# Antibody substitutions against Phase kinase-associated protein 1

An arginine stood out at the edge of a largely hydrophobic, helical site on Phase kinase-associated protein 1 from Seminavis robusta. The binder was an antibody Fv, with heavy (HC) and light (LC) chains each numbered sequentially. All structures were modelled, and every effect reflects a computed assessment of the interface rather than a measurement.

Target: MAESGVVNLESREGECFEVPVKVARLSQMIDEMFDEDEDMEDKKVPLPNVSADVLRKVIAFGKHYQEEQMTPIQTPLKSSNIDDLVQKWYAEFVDLPQKQLFELVAAANYLNIKPLLDLTVLAVSILIKGKSAGELREIFNVTSDAADGEGDAAAAGNADGDN

Starting Fv: VH: QVQLVQSGAEVKKPGSSVKVSCKASGDTINNYIFSWVRQAPGQGLEWMGGINPIFDYINYAPKFQDTVTITADKSTNTVYMEMRSLRSEDTAVYYCASDDTLSIVTVAFDPWGQGTLVTVSS VL: QSALTQPASVSGSPGQSITISCTGTSSDIGFGDSVSWYQQHPGKAPKLMIFDVSKRPSGVSNRFSGSKSGNTASLTISGLQVEDEADYYCSSELENEPAVVFGGGTKLTVL

This is the structural model for those sequences.
């Protein structure tokens, strides 16, 4: 059997992505929907808090995770170099502009995807280490814009929930 | 939208420790910054420190840096403040308070917990 | 003493306006726009009345207003009511630390 079918994930903008059920169920939020409804295959799951660009990255993460699971991140951290802490693919995956990184944190938190949250939080923790109060204000101001999620870059001031 | 309920009053001896809990409901603590603020009898409000739980980023006021530990437990949606080496001067009501912004600086505390009286006496 | 200076007490009659001052330095009140005001009735937790200098949370009467000039912030309560009798605290962020400082508090008496 079964290979599971697919589920359609709908971004905040209304763009739909056909995703293997195994990949989608990496999200505990989505996994619980399947536990409650046996007929979830081929159904559309709206994700109003996740942009299409972010959802593509989430799906790419989930597909790779099925092939090579991420090594658990050890604490306390033995290095500030992310290449020493996770496998190469995962280190490259979070080598992103700050805005996109904070958007992934918000999406991983919303979708409850623990390995993605652990990875993106690690990347942010390295980013903020040793920063001054002024630098931190600038970094987290980008976070506020990213979490709004409503409207694209042109309307970035509308929903201010990302922090 | 988030609601904060603190642990009950405590009576402690000088030199001991206390750990006060602040349980959040209605939303995940990952979406908020939390602060601990104390108020000695007849005195004003004093900021002790704060935590951004999603990043485990913690700041303390210098006065409390050596005696206070602030932590968060995401699995129980609870923030904690532990104060060590208690003195009678540490008798106070201890409040947790939150802000719904994801930053490391919170300046608009809403809501507040109900407060926890900690009495330190021989 | 606290880093922010407030008068120990102010008083007014019902229907009047009163102003409570909060004076700091260029490194707190004078830095940025992160001034808040809290009302505290006896035995209760503080309640946020004003944030970001002049903004009111949902549910706070428009009788409460805030402003700032230089290193001094002000809370103005117009149309004073007996229920406004409480302690009032200001707060500010600090320029050089990700931290907050409170004023010493002001007791408002409504006569």
């Amino acid at each position: 059997m079964a290979e599971s079918g697919v589920v359609n994930l709908e971004s905040r903008e209304g763009e739909c992505f056909e995703v293997p059920v195994k990949v989608a169920r990496l999200s505990q939020m989505i996994d619980e929907m399947f536990d409650e409804d046996e007929d979830m295959e081929d159904k559309k799951v709206p994700l109003p808090n996740v942009s299409a660009d972010v959802l593509r990255k989430v799906i790419a993460f989930g597909k790779h995770y099925q092939e090579e699971q991420m090594t658990p991140i050890q604490t306390p951290l033995k290095s500030s170099n992310i290449d020493d802490l996770v496998q190469k693919w995962y280190a490259e995956f979070v080598d992103l502009p700050q805005k996109q990184l904070f958007e992934l944190v918000a999406a991983a938190n919303y979708l409850n995807i623990k390995p993605l949250l652990d990875l993106t939080v690690l990347a942010v923790s390295i980013l903020i280490k040793g920063k001054s109060a002024g630098e931190l204000r600038e970094i987290f101001n980008v976070t506020s814009d990213a979490a709004d999620g409503e409207g694209d870059a042109a309307a970035a001031g509308n929903a201010d929930g990302d922090n | 939208q988030v609601q904060l309920v603190q642990s009950g009053a405590e009576v402690k001896k000088p030199g001991s420790s206390v750990k006060v809990s602040c349980k959040a409901s209605g939303d995940t603590i990952n979406n908020y910054i939390f602060s601990w603020v104390r108020q000695a009898p007849g005195q004003g409000l004093e900021w002790m420190g704060g935590i951004n739980p999603i990043f485990d980023y913690i700041n303390y006021a210098p006065k409390f840096q050596d005696t206070v530990t602030i932590t968060a437990d995401k699995s129980t949606n609870t923030v904690y403040m532990e104060m060590r080496s208690l003195r009678s001067e540490d008798t106070a009501v201890y409040y947790c308070a939150s802000d719904d912004t994801l930053s490391i600086v919170t300046v608009a505390f809403d809501p507040w917990g109900q407060g926890t009286l900690v009495t330190v006496s021989s | 003493q606290s880093a922010l200076t407030q008068p120990a007490s102010v008083s007014g009659s019902p229907g009047q306006s009163i102003t409570i001052s909060c004076t700091g330095t260029s490194s707190d009140i004078g830095f940025g726009d992160s001034v808040s005001w809290y009302q505290q009735h006896p035995g209760k937790a503080p309640k946020l009345m004003i944030f970001d200098v002049s903004k009111r949370p949902s549910g706070v009467s428009n009788r409460f207003s805030g402003s700032k000039s230089g290193n001094t912030a002000s809370l103005t309560i117009s149309g004073l009511q007996v229920e406004d009798e409480a302690d009032y605290y200001c707060s500010s962020e600090l320029e050089n630390e990700p931290a907050v400082v409170f004023g010493g508090g002001t007791k408002l008496t409504v006569l």

Initially, LC E93 formed a salt bridge with that arginine, target R137. HC F55 lay against the hydrophobic surface, and HC N30 and N31 hydrogen-bonded to target N109. Each design was compared with the parent, the best design up to then.

## HC T101 to I, L102 to V

The HC substitutions were T to I at position 101, which had no stable contact, and L to V at position 102, which grazed target F140 and T143. Predicted binding was greatly reduced. No reliable pose emerged, and those sparse contacts did not explain why.

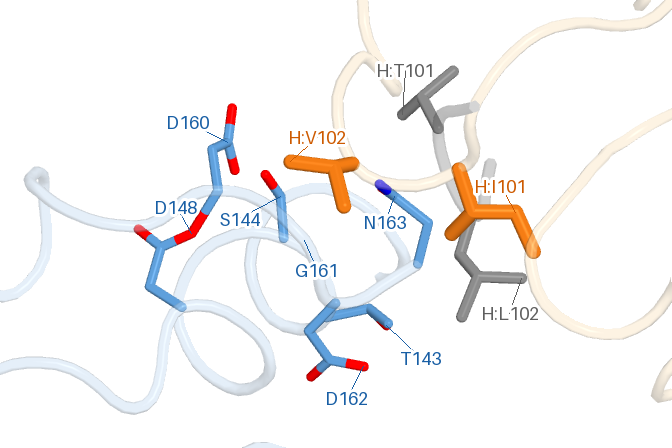
HC I101 and V102 on the parent's pose near target T143 and S144, with old side chains gray, new ones orange and target residues blue. Throughout, dashed lines are the polar contacts of just the one model drawn; some don't hold up in repeat predictions, and the text doesn't count them.

## HC N31 to R; LC E97 to V, P98 to L

N to R at HC position 31 replaced a hydrogen-bond partner of target N109. It came with LC E to V at 97 and P to L at 98, both marginal contacts of target A133. The design came out far behind in the prediction, with no dependable pose. Losing the asparagine's bond may have contributed.

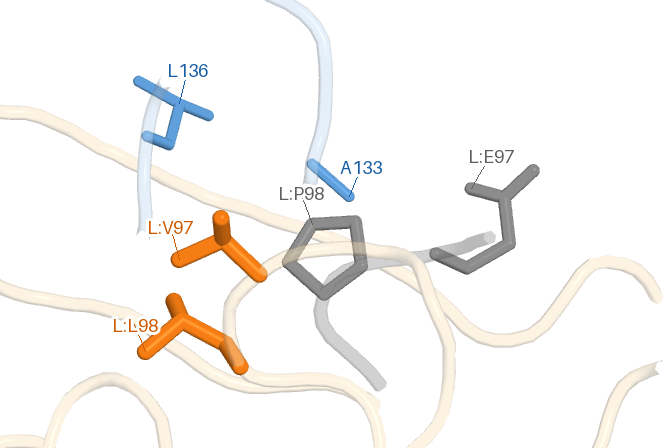
LC V97 and L98 on the parent's pose, beside target A133 and L136.

## HC D100 to K; LC P98 to L

LC P to L at position 98 recurred, now with D to K at HC position 100, which had no lasting contact. Predicted binding was improved, and this became the parent. In a shifted pose, LC L98 packed against target A133, L136 and R137, while HC K100 stayed unengaged. HC Y57 also reached target L136, and LC E97 gained a backbone hydrogen bond to R137. Leucine plausibly covered nonpolar surface beyond proline's reach, so the previous setback probably involved its companions.

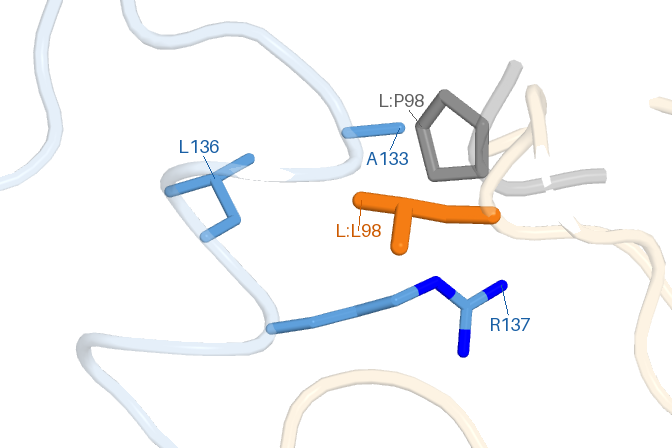
LC P98 to L, with target A133, L136 and R137.

## HC Y57 to A, S103 to E; LC E97 to A

Y to A at HC position 57 removed a ring resting on target I128 and L136. Alongside were S to E at HC 103, which brushed target F140 and T143, and E to A at LC 97, backbone-bonded to R137. The result was a predicted loss. The pose moved, HC E103 met target S144 and LC A97 kept the bond. HC A57 lost contact, making the missing ring a likely cause.

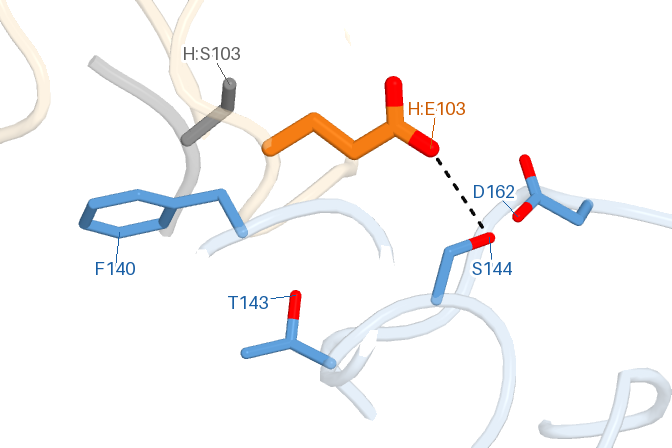
HC S103 to E, near target F140, T143 and S144.

## HC N30 to R, D99 to W

The HC received N to R at position 30, by then only skimming target N109 and L117, and D to W at position 99, which lacked a steady partner. The pair was predicted to strengthen binding and was carried forward. HC R30 hydrogen-bonded to target N109, including its backbone, and HC W99 packed on target A154. These additions apparently outweighed packing lost by HC I54, F55 and Y57 as the pose changed.

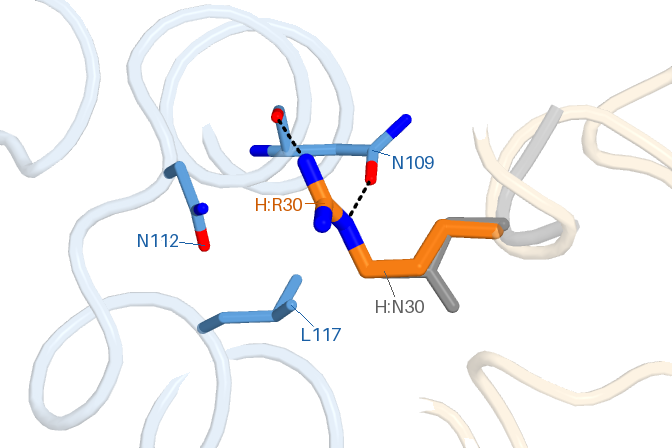
HC N30 to R near target N109, N112 and L117, with the old binder on the new pose.

## LC E95 to D, L98 to F

E to D at LC position 95 altered a residue backbone-bonded to target R137, and L to F at 98 enlarged one packed on target A133, L136 and R137. A large predicted loss followed. LC F98 kept those neighbours, but LC D95 lost its bond and HC Y57 left target I128. Either substitution could have displaced the antibody.

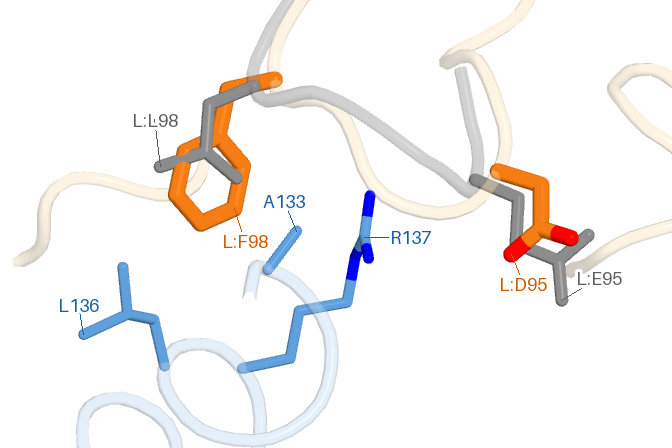
LC E95 to D and L98 to F, with target A133, L136 and R137.

## HC T101 to V; LC F51 to S

T to V at HC position 101 joined F to S at LC framework position 51. The old residues lightly touched the target's tail, at A153 and around A155 respectively. Predicted binding was sharply reduced, and the pose was uncertain. Such faint contacts offered no explanation.

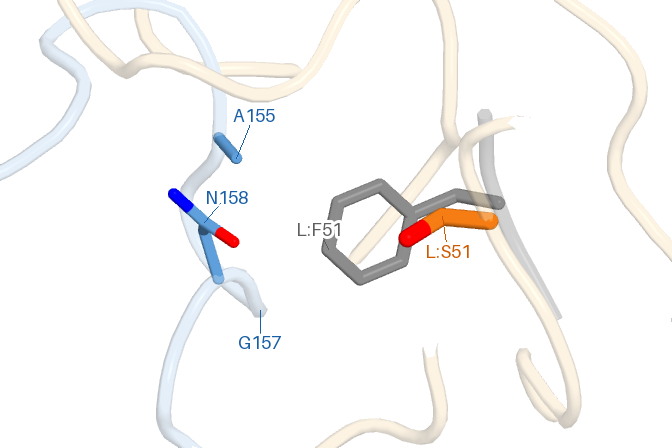
LC F51 to S on the parent's pose, near target A155, G157 and N158.

## HC F55 to L, Y57 to R; LC E95 to K

F to L at HC position 55 replaced the ring against target V105, V121, V124 and F140. It was combined with Y to R at HC 57, which contacted target I128, and E to K at LC 95, backbone-bonded to R137. This design fell far behind in the prediction and could not be placed reliably. Reduced hydrophobic coverage and a positive charge near R137 were both plausible causes.

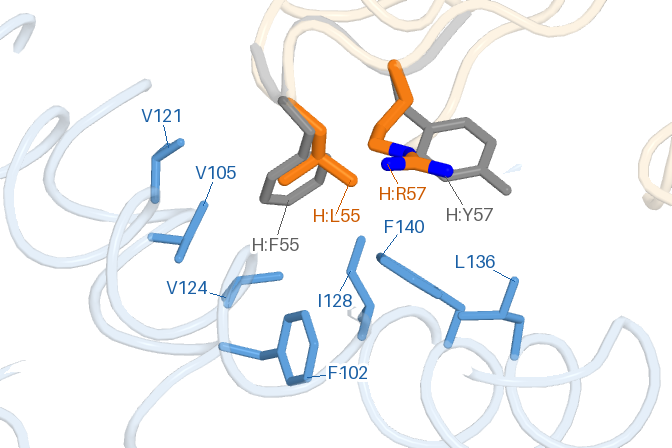
HC L55 and R57 on the parent's pose, near target V121, I128 and F140.

## HC L102 to I, I104 to V

The HC substitutions were L to I at position 102, which lay against target A106, and I to V at position 104, against target L136 and F140. They were predicted to weaken binding. HC I102 merely grazed target F102 and F140, and HC V104 retained only F140. Although HC Y57 regained target L136, the new side chains probably filled the site less well.

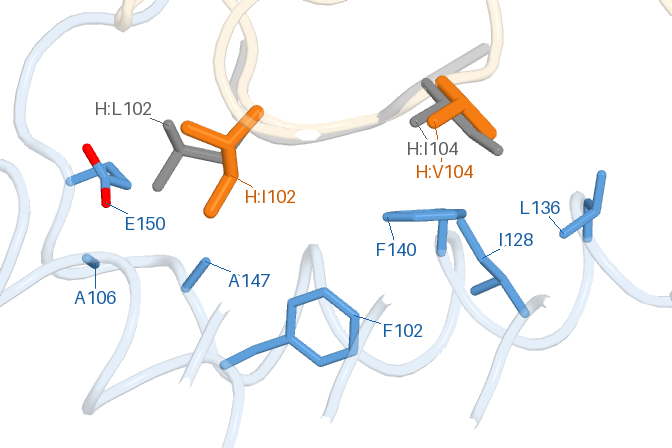
HC L102 to I and I104 to V, with target A106, L136 and F140.

## HC R30 to L, I104 to L; LC L94 to F

R to L at HC position 30 removed the group hydrogen-bonding to target N109. With it came I to L at HC 104, packed on target L136 and F140, and L to F at LC 94, backbone-bonded to R137. Predicted binding was much reduced, leaving no trustworthy pose. Leucine's inability to make arginine's side-chain bonds was one possible reason.

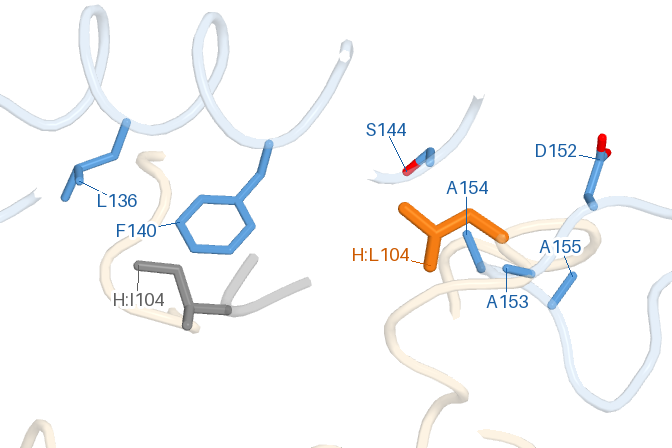
HC I104 to L on the parent's pose, near target L136 and F140.

## HC W99 to D, T101 to S; LC N96 to G

W to D at HC position 99 reverted the residue on target A154. T to S at HC 101 and N to G at LC 96 changed slight contacts of target A153 and A133 respectively. The design came out behind in the prediction. Neither new HC residue held a contact, and LC E95 lost its bond to target R137, perhaps because glycine loosened that loop.

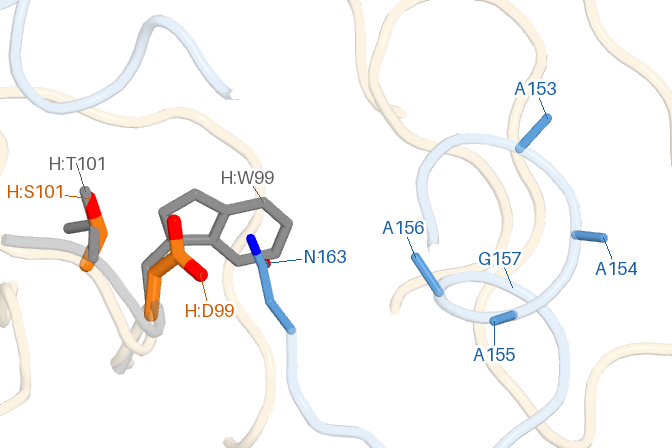
HC W99 to D and T101 to S, near target A153 and A154.

## HC I54 to L; LC D52 to V, R56 to L

I to L at HC position 54 reshaped a residue lying on target N109. The LC received D to V at 52, without stable contacts, and R to L at 56, which skimmed the target's tail. This gave a predicted gain and a new parent. In the adjusted pose, HC L54 packed on target L117 and V121, while neither LC residue engaged. Better hydrophobic matching was a plausible reason, though the substitution was never tested alone.

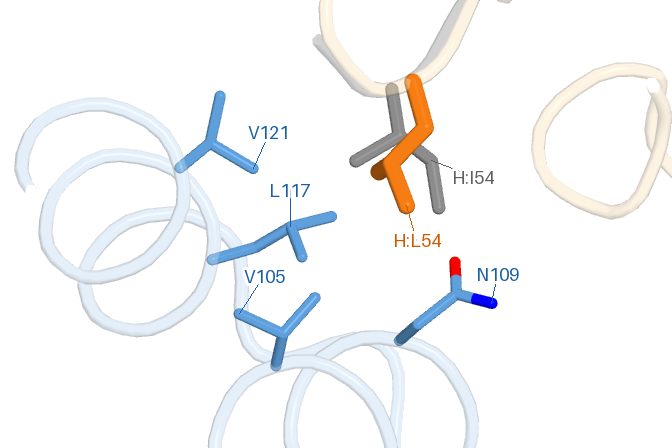
HC I54 to L, with target N109, L117 and V121.

## HC R30 to N, W99 to D; LC L94 to A

R to N at HC position 30 reverted a hydrogen-bond partner of target N109, and W to D at HC 99 reverted a residue now out of steady contact. L to A at LC 94 trimmed one backbone-bonded to R137. Predicted binding was reduced. The pose shifted and LC A94 kept its bond, but HC N30 only brushed target N109, suggesting that arginine's reach mattered.

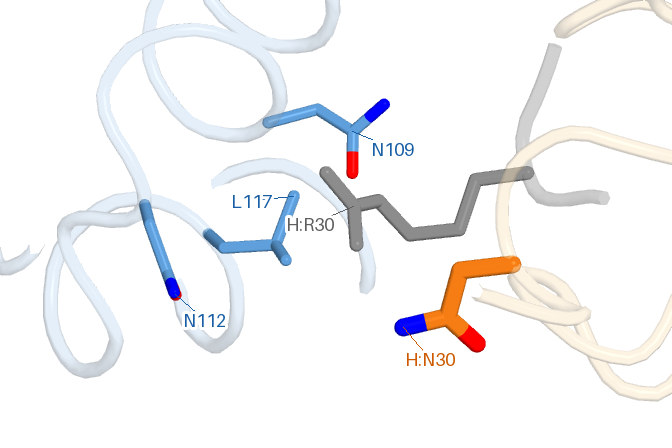
HC R30 to N, near target N109, N112 and L117.

## HC F55 to L; LC E93 to D

F to L at HC position 55 again replaced the ring on the hydrophobic surface, while E to D at LC 93 shortened target R137's salt-bridge partner. The predicted loss was large, with no credible pose. Both designs carrying HC L55 fared this way, implicating the ring without isolating it.

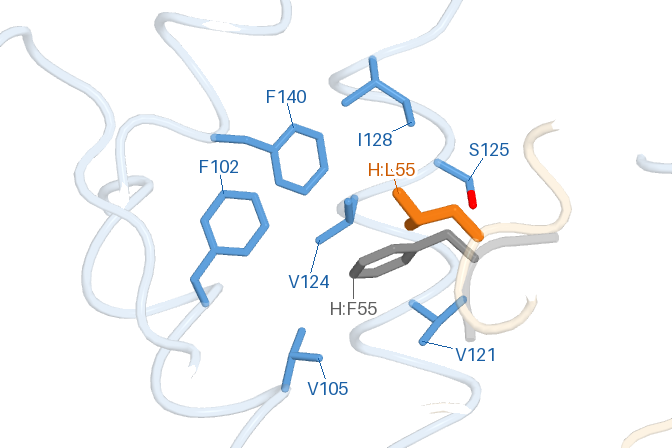
HC F55 to L on the parent's pose, near target V105, V121, V124 and F140.

## What the predictions favored

The best design came out far ahead of the start in the prediction, with a confidently modelled interface. It carried HC R30, L54, W99 and K100, and LC V52, L56 and L98.

Final Fv: VH: QVQLVQSGAEVKKPGSSVKVSCKASGDTIRNYIFSWVRQAPGQGLEWMGGINPLFDYINYAPKFQDTVTITADKSTNTVYMEMRSLRSEDTAVYYCASWKTLSIVTVAFDPWGQGTLVTVSS VL: QSALTQPASVSGSPGQSITISCTGTSSDIGFGDSVSWYQQHPGKAPKLMIFVVSKLPSGVSNRFSGSKSGNTASLTISGLQVEDEADYYCSSELENELAVVFGGGTKLTVL

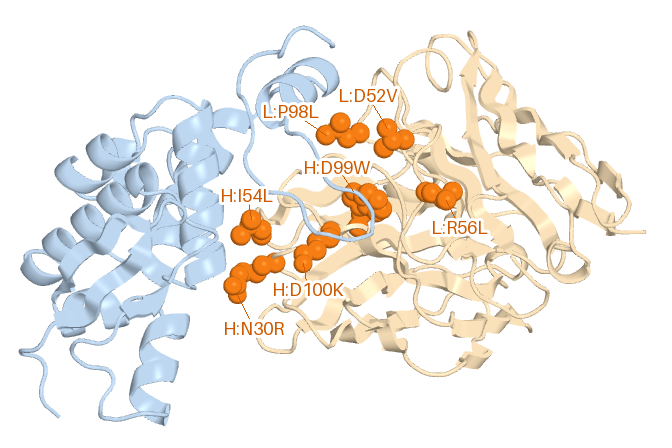
The final complex, with the target pale blue, the binder pale orange and substituted side chains as orange spheres.

The predictions favored well-filled hydrophobic contacts: aromatic HC F55 and Y57 across target V105, V121, V124, I128 and F140, with aliphatic HC L54, L102, I104 and LC L98 around them. Target N109 suited the hydrogen-bonding side chains of HC R30 and N31. Target R137 suited acidic LC E93, supported by backbone bonds from LC 94, 95 and 97.

With the caveat that substitutions always came in groups, the predictions argued against removing either ring, trimming HC I104, losing the bonds to target N109, or shortening or reversing the charge of the LC glutamates at 93 and 95. Even conservative swaps appeared in designs with large predicted losses.